# Side-chain swaps in a minibinder against a Streptomyces I36 protein

The target is a peptidase inhibitor family I36 protein from Streptomyces.

Target sequence: MKLKRKLASMALAGGLALTGLAATAPSAAADTPCPSGKLCLYKSTLYRELTFTTTSTAICYDLDRFGMGSWTNGVNSYRNNLPVKATMYLNTSTDWQDPDGYIYMYTINSGSFSSDTNYWKPEQHDLVVCTGSTKPWDKPPAW

Starting binder: QTEEELLEERRLTDEFLRLLKRFQKKFGDIPYDLIEDYGKRFARADSKERKEILKEIKEFLKQ

Predicted complex (target, then binder):
């Protein structure tokens, strides 16, 4: 069962995030706070270079329009203080309405954070973040 | 980093994009945990490991 091995890794990652908070505190001098009720996306690891925030819970953004695209180092750390998840996509199409042009990358669960996203960084394509259950092809990306 | 190494890195990355797109089209949203894991593994991998990741995804696509 090739898929079972991969599914098990997600459950372990979730438990680790909560435990990591209790065991280590980041230096206050090393990061920029994420205000309550916001999603915060950072260009650098360790919550540095806060570049994108939103309070919206049901909208998609083209991150290249905010200077946070795949060819500008992308998202390297995050904090999600929204009450909903955020989902990261890569847009490989010129037609924002075409679902087949989007590649799912990862989900940022509500209340989660990562000091190092450590995800591969594709070139030449826009990063799109969607809050809640919104899909990139449901509405034109906001800016 | 040599020109040959840069071209190989680009080729492997382009293949990864193509395979992920086919994978998601075939299986929909069900394997999102697996896709997240592939993305993290690919980021950490050298060229040899990246080729093994691509081979693994190709085998899943045959099923």
């Amino acid at each position: 069962m090739k898929l079972k091995r991969k599914l098990a890794s997600m459950a372990l990652a979730g438990g680790l995030a909560l435990t990591g908070l209790a065991a280590t505190a980041p230096s206050a001098a090393a990061d920029t706070p994420c205000p309550s009720g916001k999603l915060c996306l950072y260009k650098s690891t360790l919550y540095r270079e806060l570049t994108f925030t939103t309070t919206s819970t049901a909208i998609c953004y083209d991150l290249d329009r905010f200077g946070m695209g795949s060819w500008t180092n992308g998202v390297n750390s995050y904090r999600n203080n929204l009450p909903v998840k955020a989902t990261m996509y890569l847009n490989t199409s010129t037609d924002w309405q075409d679902p087949d042009g989007y590649i799912y990358m990862y989900t940022i669960n509500s209340g989660s954070f990562s000091s190092d996203t450590n995800y591969w960084k594709p070139e030449q394509h826009d990063l799109v973040v969607c809050t809640g259950s919104t899909k990139p092809w449901d509405k034109p990306p906001a800016w | 980093q040599t020109e040959e190494e840069l071209l190989e890195e680009r080729r492997l990355t382009d293949e990864f994009l193509r395979l992920l797109k086919r994978f998601q089209k075939k299986f929909g949203d069900i394997p999102y945990d697996l896709i997240e894991d592939y993305g993290k593994r690919f980021a950490r991998a050298d060229s040899k490991e990246r080729k093994e990741i691509l081979k693994e995804i190709k085998e899943f696509l045959k099923q």

Every structure here, and every verdict on whether a swap helps, hurts or preserves binding, is computed rather than measured.

## Aspartate 29 to tyrosine, leucine 34 to phenylalanine, arginine 44 to lysine

These three swaps in the binder's second helix score far below the starting design, which remains the baseline. Beforehand, Asp29 and Leu34 make no lasting contact with the target, and Arg44 only grazes its Asn118. The variant cannot be placed reliably, a loss those sparse contacts do not explain.

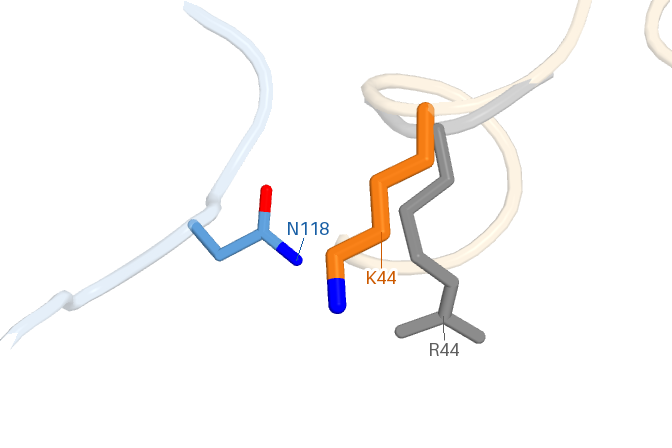
Arginine 44 to lysine beside target Asn118, overlaid on the earlier pose, with the old side chain gray, the new one orange and the target blue. Only one of the repeated predictions is pictured each time, with dashes for its possible hydrogen bonds; a bond that most other predictions lack is treated as absent in the text.

## Threonine 13 to aspartate, phenylalanine 16 to leucine, phenylalanine 60 to alanine

Predicted affinity is much higher, and all three swaps enter the baseline. In the binder's first helix, Thr13 and Phe16 both lie against target Trp120. Their replacements keep that packing, and Asp13 adds a hydrogen bond, plausibly because a carboxylate is a good partner for the indole NH. Position 60, in the third helix, stays clear of the target.

Nearby, binder Leu17 gains target His125 and binder Leu20 reaches Trp120, while binder Ala43 loses touch with that ring. The new hydrogen bond is an attractive explanation, but the credit cannot be divided among the swaps.

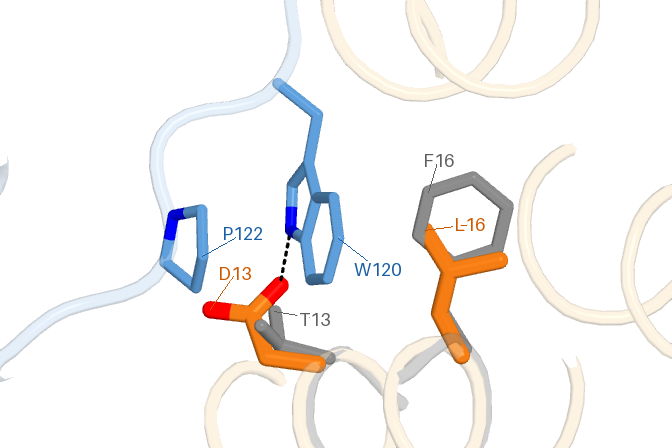
Threonine 13 to aspartate and phenylalanine 16 to leucine, with target Trp120 and Pro122.

## Arginine 10 to asparagine, glutamate 36 to aspartate, alanine 43 to methionine

The modelled interaction gets much weaker. In the baseline, Arg10 forms a salt bridge with target Glu123, Glu36 hydrogen-bonds to target Tyr104 and leans on Tyr106, and Ala43 meets target Tyr119. The shorter aspartate may fall short of its partner, or methionine may crowd the surface, but with no dependable pose both are guesses.

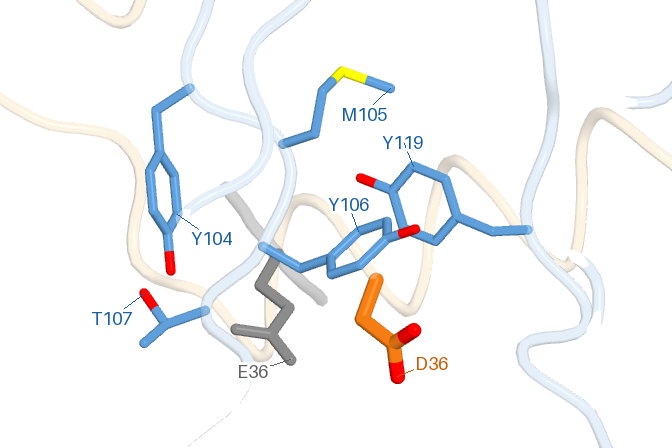
Glutamate 36 to aspartate, with target Tyr104, Tyr106 and Thr107.

## Glutamate 36 to valine

Valine at binder position 36 is predicted to bind worse than the baseline glutamate. The binder adopts a different pose, in which Val36 touches target Ile103 instead of Tyr104 and Tyr106. A short, nonpolar side chain cannot supply glutamate's hydrogen bond, which may help hold the second helix in register.

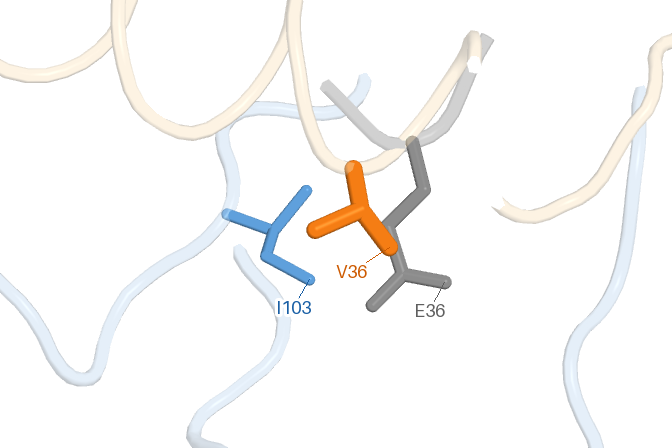
Glutamate 36 to valine near target Ile103, with the old binder overlaid on the new pose.

## Tyrosine 32 to methionine, glutamate 36 to arginine, glycine 39 to isoleucine

This trio underperforms the baseline badly in silico, and no convincing pose emerges. It disturbs three footholds of the second helix: Tyr32 against target Tyr104, the hydrogen bond from Glu36 to that same residue, and a backbone-to-backbone hydrogen bond between Gly39 and target Trp120. Reversing a charge could hurt, as could putting a branched side chain where two backbones meet.

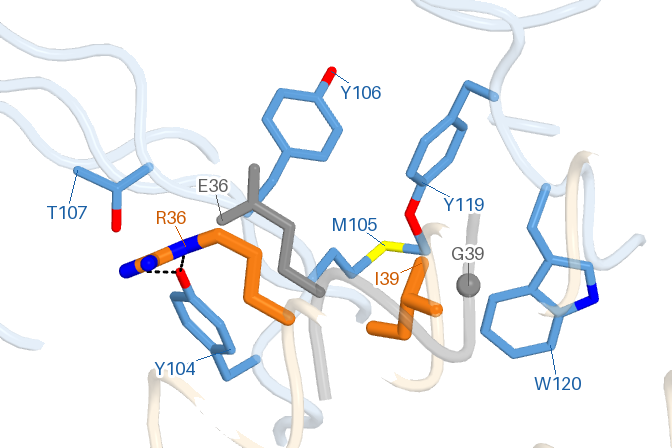
Glutamate 36 to arginine and glycine 39 to isoleucine, with target Tyr104, Tyr106 and Trp120.

## Leucine 17 to isoleucine, glycine 39 to phenylalanine, lysine 40 to arginine

Together these swaps score far below the baseline. Binder Ile17 keeps target Ile103 and Trp120 but lets go of Thr92 and His125. Binder Phe39 retains the backbone bond and adds packing against target Met105, Tyr119 and Trp120, while binder Arg40 adds hydrogen bonds to Tyr119 and the backbone of target Thr117.

Elsewhere, binder Glu36 and Ala43 gain contacts, but Arg10 loses its salt bridge, Leu20 leaves target Trp120, and Ile35 loses its backbone hydrogen bond to target Tyr119. Making room for the phenyl ring may strain the fit, though this trial isolates no swap.

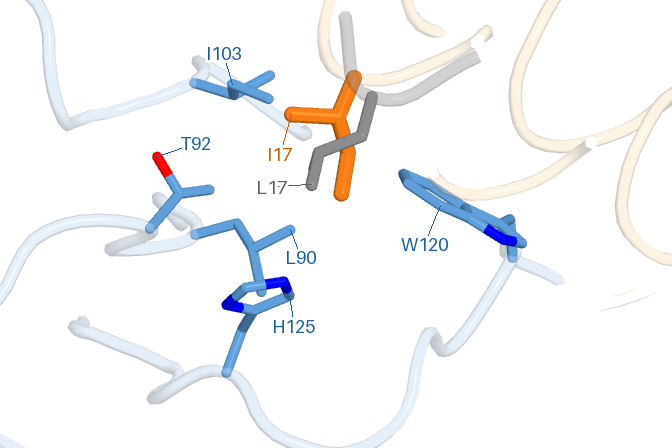
Leucine 17 to isoleucine among target Leu90, Thr92, Ile103, Trp120 and His125.

## Lysine 21 to serine, tyrosine 32 to methionine, glutamate 36 to leucine

Predicted affinity is far lower than the baseline's, and the pose shifts. Binder Ser21 still touches target Ile103 but lacks lysine's hydrogen bond to target Thr92. Binder Met32 stays on target Tyr104, whereas Leu36 trades target Tyr104 and Tyr106 for Tyr119. Removing a polar anchor from each helix may be what lets the binder slide.

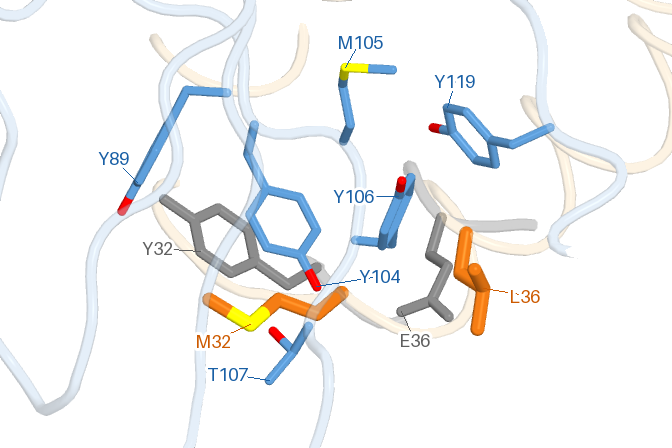
Glutamate 36 to leucine and tyrosine 32 to methionine, with target Tyr104, Tyr106 and Tyr119.

## Tyrosine 32 to tryptophan

With tryptophan at position 32, the binder is predicted to bind much worse than the baseline. Tyrosine rests on target Tyr104, but the larger ring turns up, in a different pose, among target Leu90, Ile103, Trp120, Pro122 and His125. Much of that patch normally receives the binder's first helix, so the indole may favor a competing, poorer arrangement.

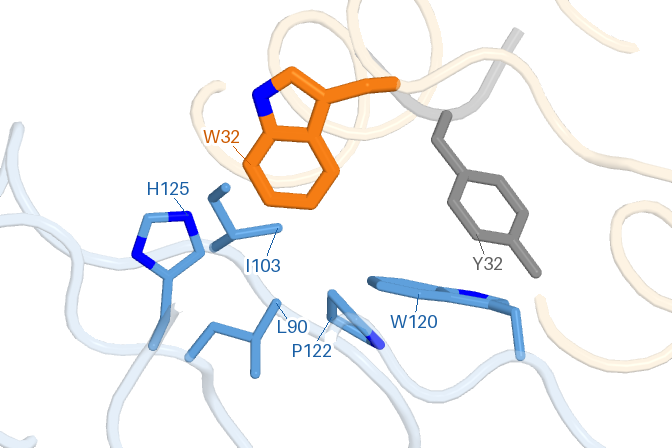
Tyrosine 32 to tryptophan near target Ile103, Trp120 and His125, with the old binder overlaid on the new pose.

## Leucine 20 to arginine

Arginine at binder position 20 weakens the modelled interaction sharply and leaves the pose unresolved. The baseline leucine projects from the first helix onto target Trp120. A charged group is probably too costly to strip of water in this hydrophobic spot.

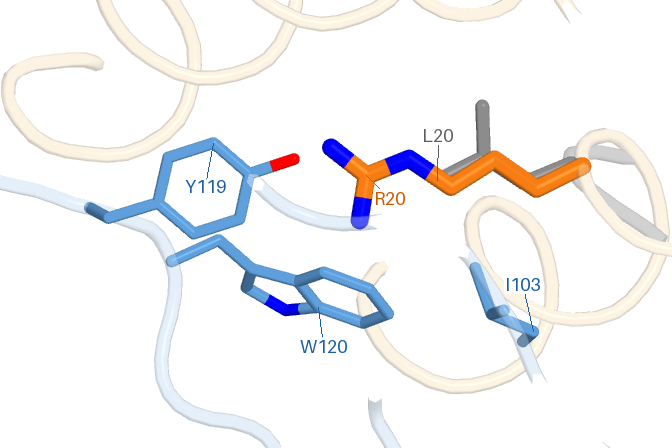
Leucine 20 to arginine on the earlier pose, with target Ile103, Tyr119 and Trp120.

## Leucine 17 to alanine, isoleucine 35 to leucine, lysine 40 to histidine

The variant scores far below the baseline and finds no reliable placement. Binder Leu17 ordinarily nestles among target Thr92, Ile103, Trp120 and His125. Binder Ile35 lies against target Tyr104 and makes a backbone hydrogen bond to target Tyr119, which binder Lys40 also touches. Alanine would probably leave a cavity, although the other swaps may contribute.

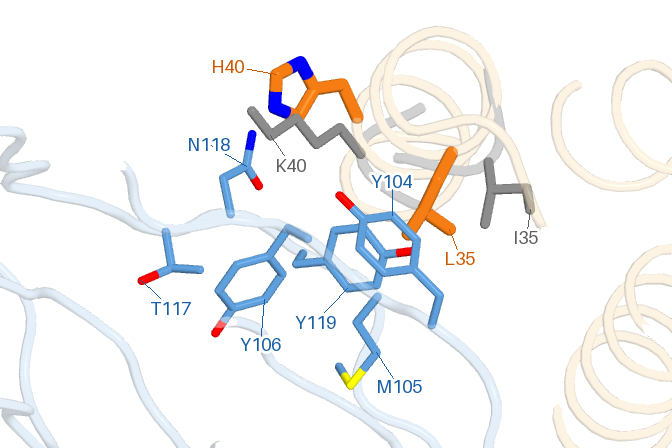
Lysine 40 to histidine and isoleucine 35 to leucine on the earlier pose, with target Tyr104 and Tyr119.

## Glutamate 36 to glutamine

Predicted affinity is essentially unchanged with glutamine, and the baseline keeps Glu36. The amide preserves the hydrogen bond to target Tyr104 and the packing against Tyr106, and it bonds to the backbone of target Thr107. Set beside valine, this suggests that reach and hydrogen bonding matter more here than charge. The salt bridge from binder Arg10 to target Glu123 disappears at no evident net cost.

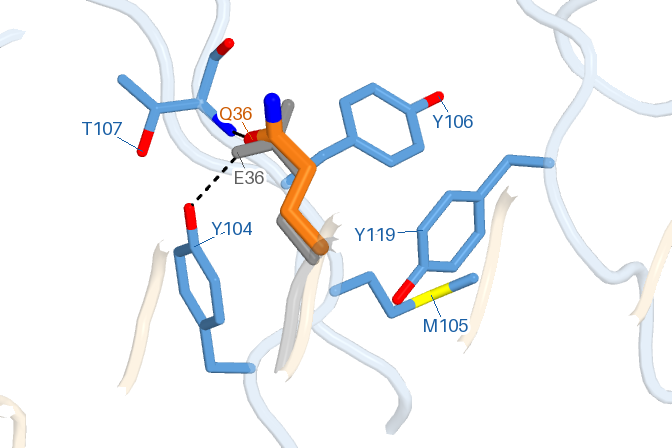
Glutamate 36 to glutamine, with target Tyr104, Tyr106 and Thr107.

## Arginine 10 to tyrosine

In silico, tyrosine at binder position 10 underperforms the baseline by a wide margin, with no trustworthy pose. The swap removes the salt bridge to target Glu123, yet the previous trial tolerates that loss, so the contacts do not fully explain this result. A rigid ring may suit this part of the first helix less well than a flexible, charged chain.

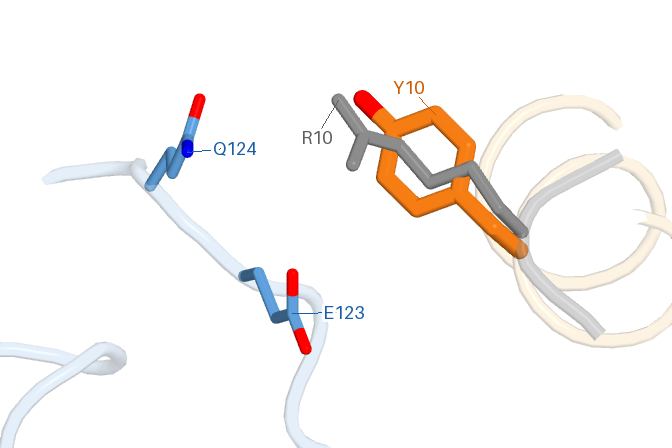
Arginine 10 to tyrosine on the earlier pose, with target Glu123 and Gln124.

## Arginine 10 to glutamate, leucine 16 to glutamate, leucine 17 to glutamine

This combination is predicted to bind far worse than the baseline, and its placement is uncertain. Both binder leucines normally cover target Trp120, so polar replacements probably spoil the hydrophobic face of the first helix. Binder Glu10 could also repel target Glu123, which arginine attracts.

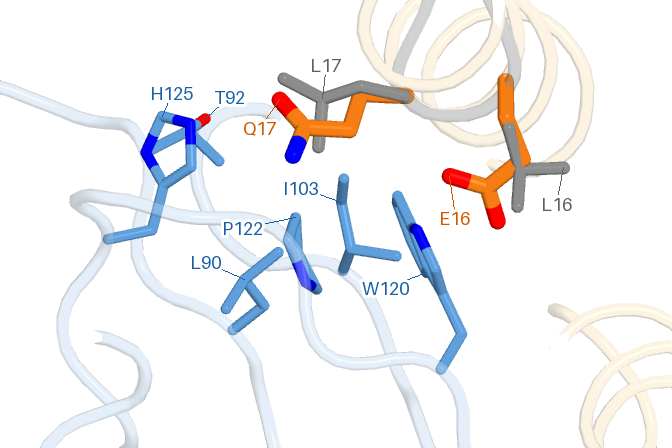
Leucine 17 to glutamine and leucine 16 to glutamate on the earlier pose, with target Ile103, Trp120 and His125.

## Tyrosine 32 to histidine

Histidine at binder position 32 scores above the baseline and is carried forward. Old and new rings both rest against target Tyr104, so the contacts show no clear reason for the gain. Given the result with tryptophan, a compact ring may simply fit this site more comfortably.

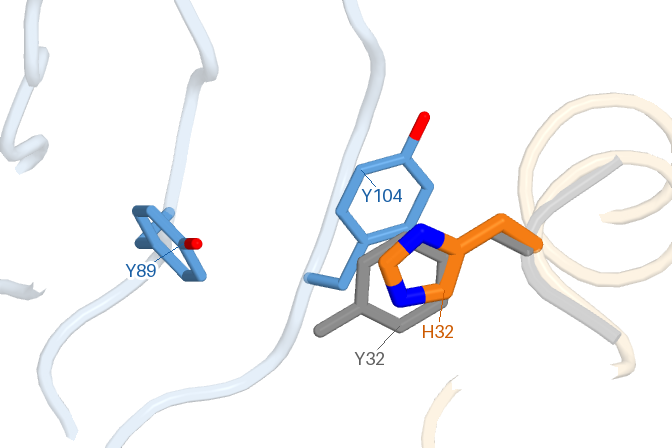
Tyrosine 32 to histidine, with target Tyr89 and Tyr104.

## Lysine 40 to arginine

Arginine at binder position 40 scores about level with the new baseline, so lysine stays. Both lie along target Tyr119, and arginine adds a hydrogen bond to the backbone of target Thr117, perhaps only replacing one with water. This makes arginine a less likely cause of the earlier drop alongside binder Ile17 and Phe39.

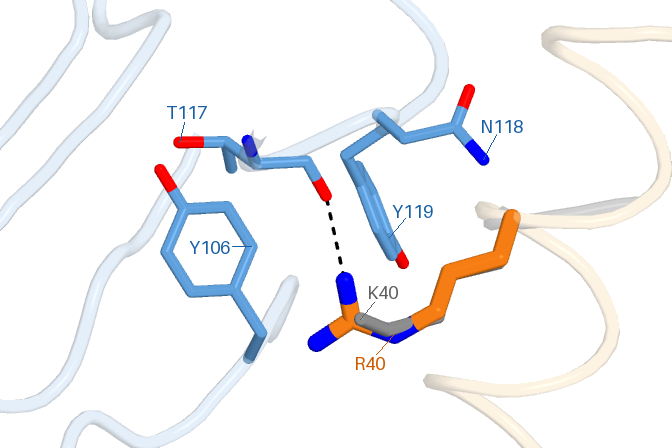
Lysine 40 to arginine, with target Thr117, Asn118 and Tyr119.

## Leucine 20 to phenylalanine, lysine 25 to glutamate, arginine 44 to histidine

The modelled interaction becomes far weaker, with no settled pose. In the baseline, Leu20 touches target Ile103 and Trp120, Lys25 forms a salt bridge with target Asp100, and Arg44 rests on target Asn118. Glutamate would set one acid against another, and phenylalanine may overfill leucine's space, but the effects cannot be separated.

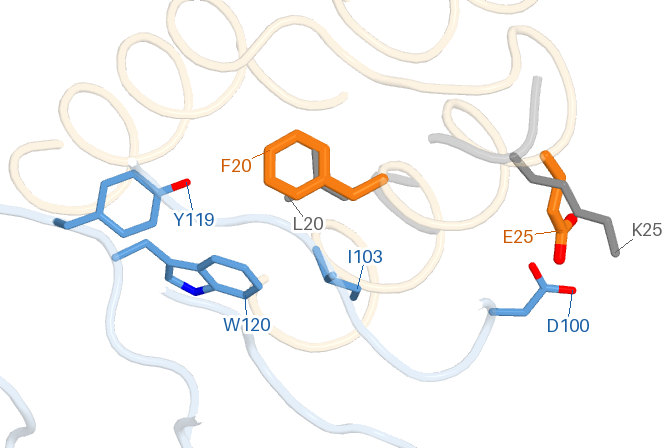
Leucine 20 to phenylalanine and lysine 25 to glutamate on the earlier pose, with target Asp100, Ile103 and Trp120.

## Lysine 40 to serine

Serine at binder position 40 leaves predicted affinity about where it is, and the baseline again keeps lysine. Packing against target Tyr119 dwindles to a light brush with it and Asn118, while binder Gln24 gains contact with target Tyr104. Since both long and short polar side chains are tolerated, position 40 appears to contribute little.

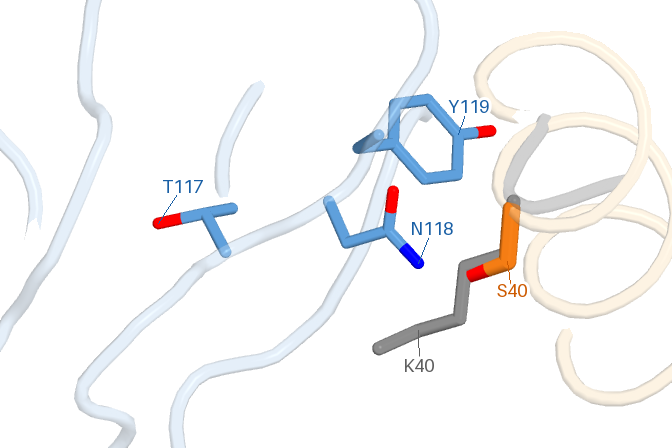
Lysine 40 to serine, with target Thr117, Asn118 and Tyr119.

## Leucine 17 to isoleucine

On its own, isoleucine at binder position 17 outperforms the baseline in silico and is kept. It holds on to target Ile103 and Trp120 and exchanges Thr92 and His125 for Leu90. Branching closer to the backbone seems to give it more uniformly hydrophobic neighbors. In hindsight, binder Phe39 is the likeliest liability in the earlier trio containing this swap, though it is never tested alone.

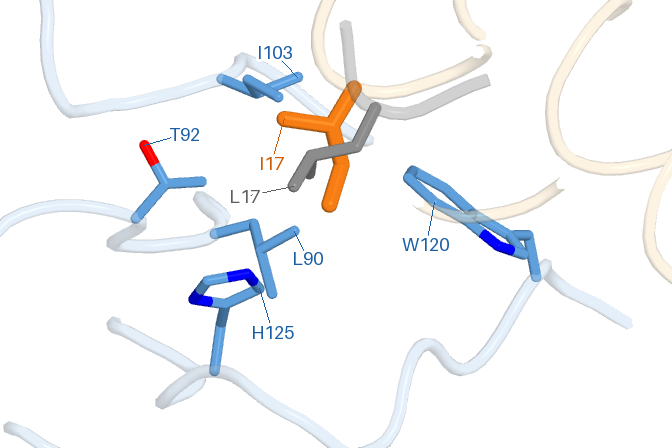
Leucine 17 to isoleucine, with target Leu90, Thr92, Ile103, Trp120 and His125.

## What this target wants from a binder

The best design overall: QTEEELLEERRLDDELIRLLKRFQKKFGDIPHDLIEDYGKRFARADSKERKEILKEIKEALKQ

It carries threonine 13 to aspartate, phenylalanine 16 to leucine, leucine 17 to isoleucine, tyrosine 32 to histidine and phenylalanine 60 to alanine. It is predicted to bind far better than the starting design, with a confidently modelled interface.

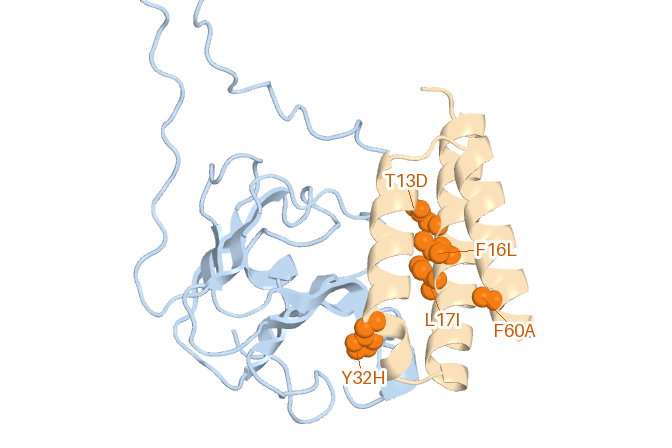
The whole final complex, with the target pale blue, the binder pale orange and side chains that differ from the start as orange spheres.

On the binder's first helix, the predictions favor aliphatic side chains at positions 16, 17 and 20, covering the target patch formed by Trp120, Ile103 and Leu90. Polar binder residues frame that face: Asp13 bonds to target Trp120, Lys21 to target Thr92, Gln24 to the target backbone at Tyr102 and Tyr104, and Lys25 to target Asp100. Binder Arg10 is worth keeping, although it ends up against target Gln124 without its salt bridge.

On the second helix, they favor a compact ring at 32 and isoleucine at 35 against target Tyr104, with a long hydrogen-bonding side chain, glutamate or glutamine, at 36. Glycine remains the preferred residue at 39, where the binder's backbone meets that of target Trp120, while position 40 is permissive.

The predictions argue against charge in the hydrophobic face, tyrosine at 10, tryptophan at 32 and nonpolar side chains at 36. More tentatively, since the evidence comes from combined swaps, they also disfavor bulk at 39, a small or polar residue at 17 and an acid at 25.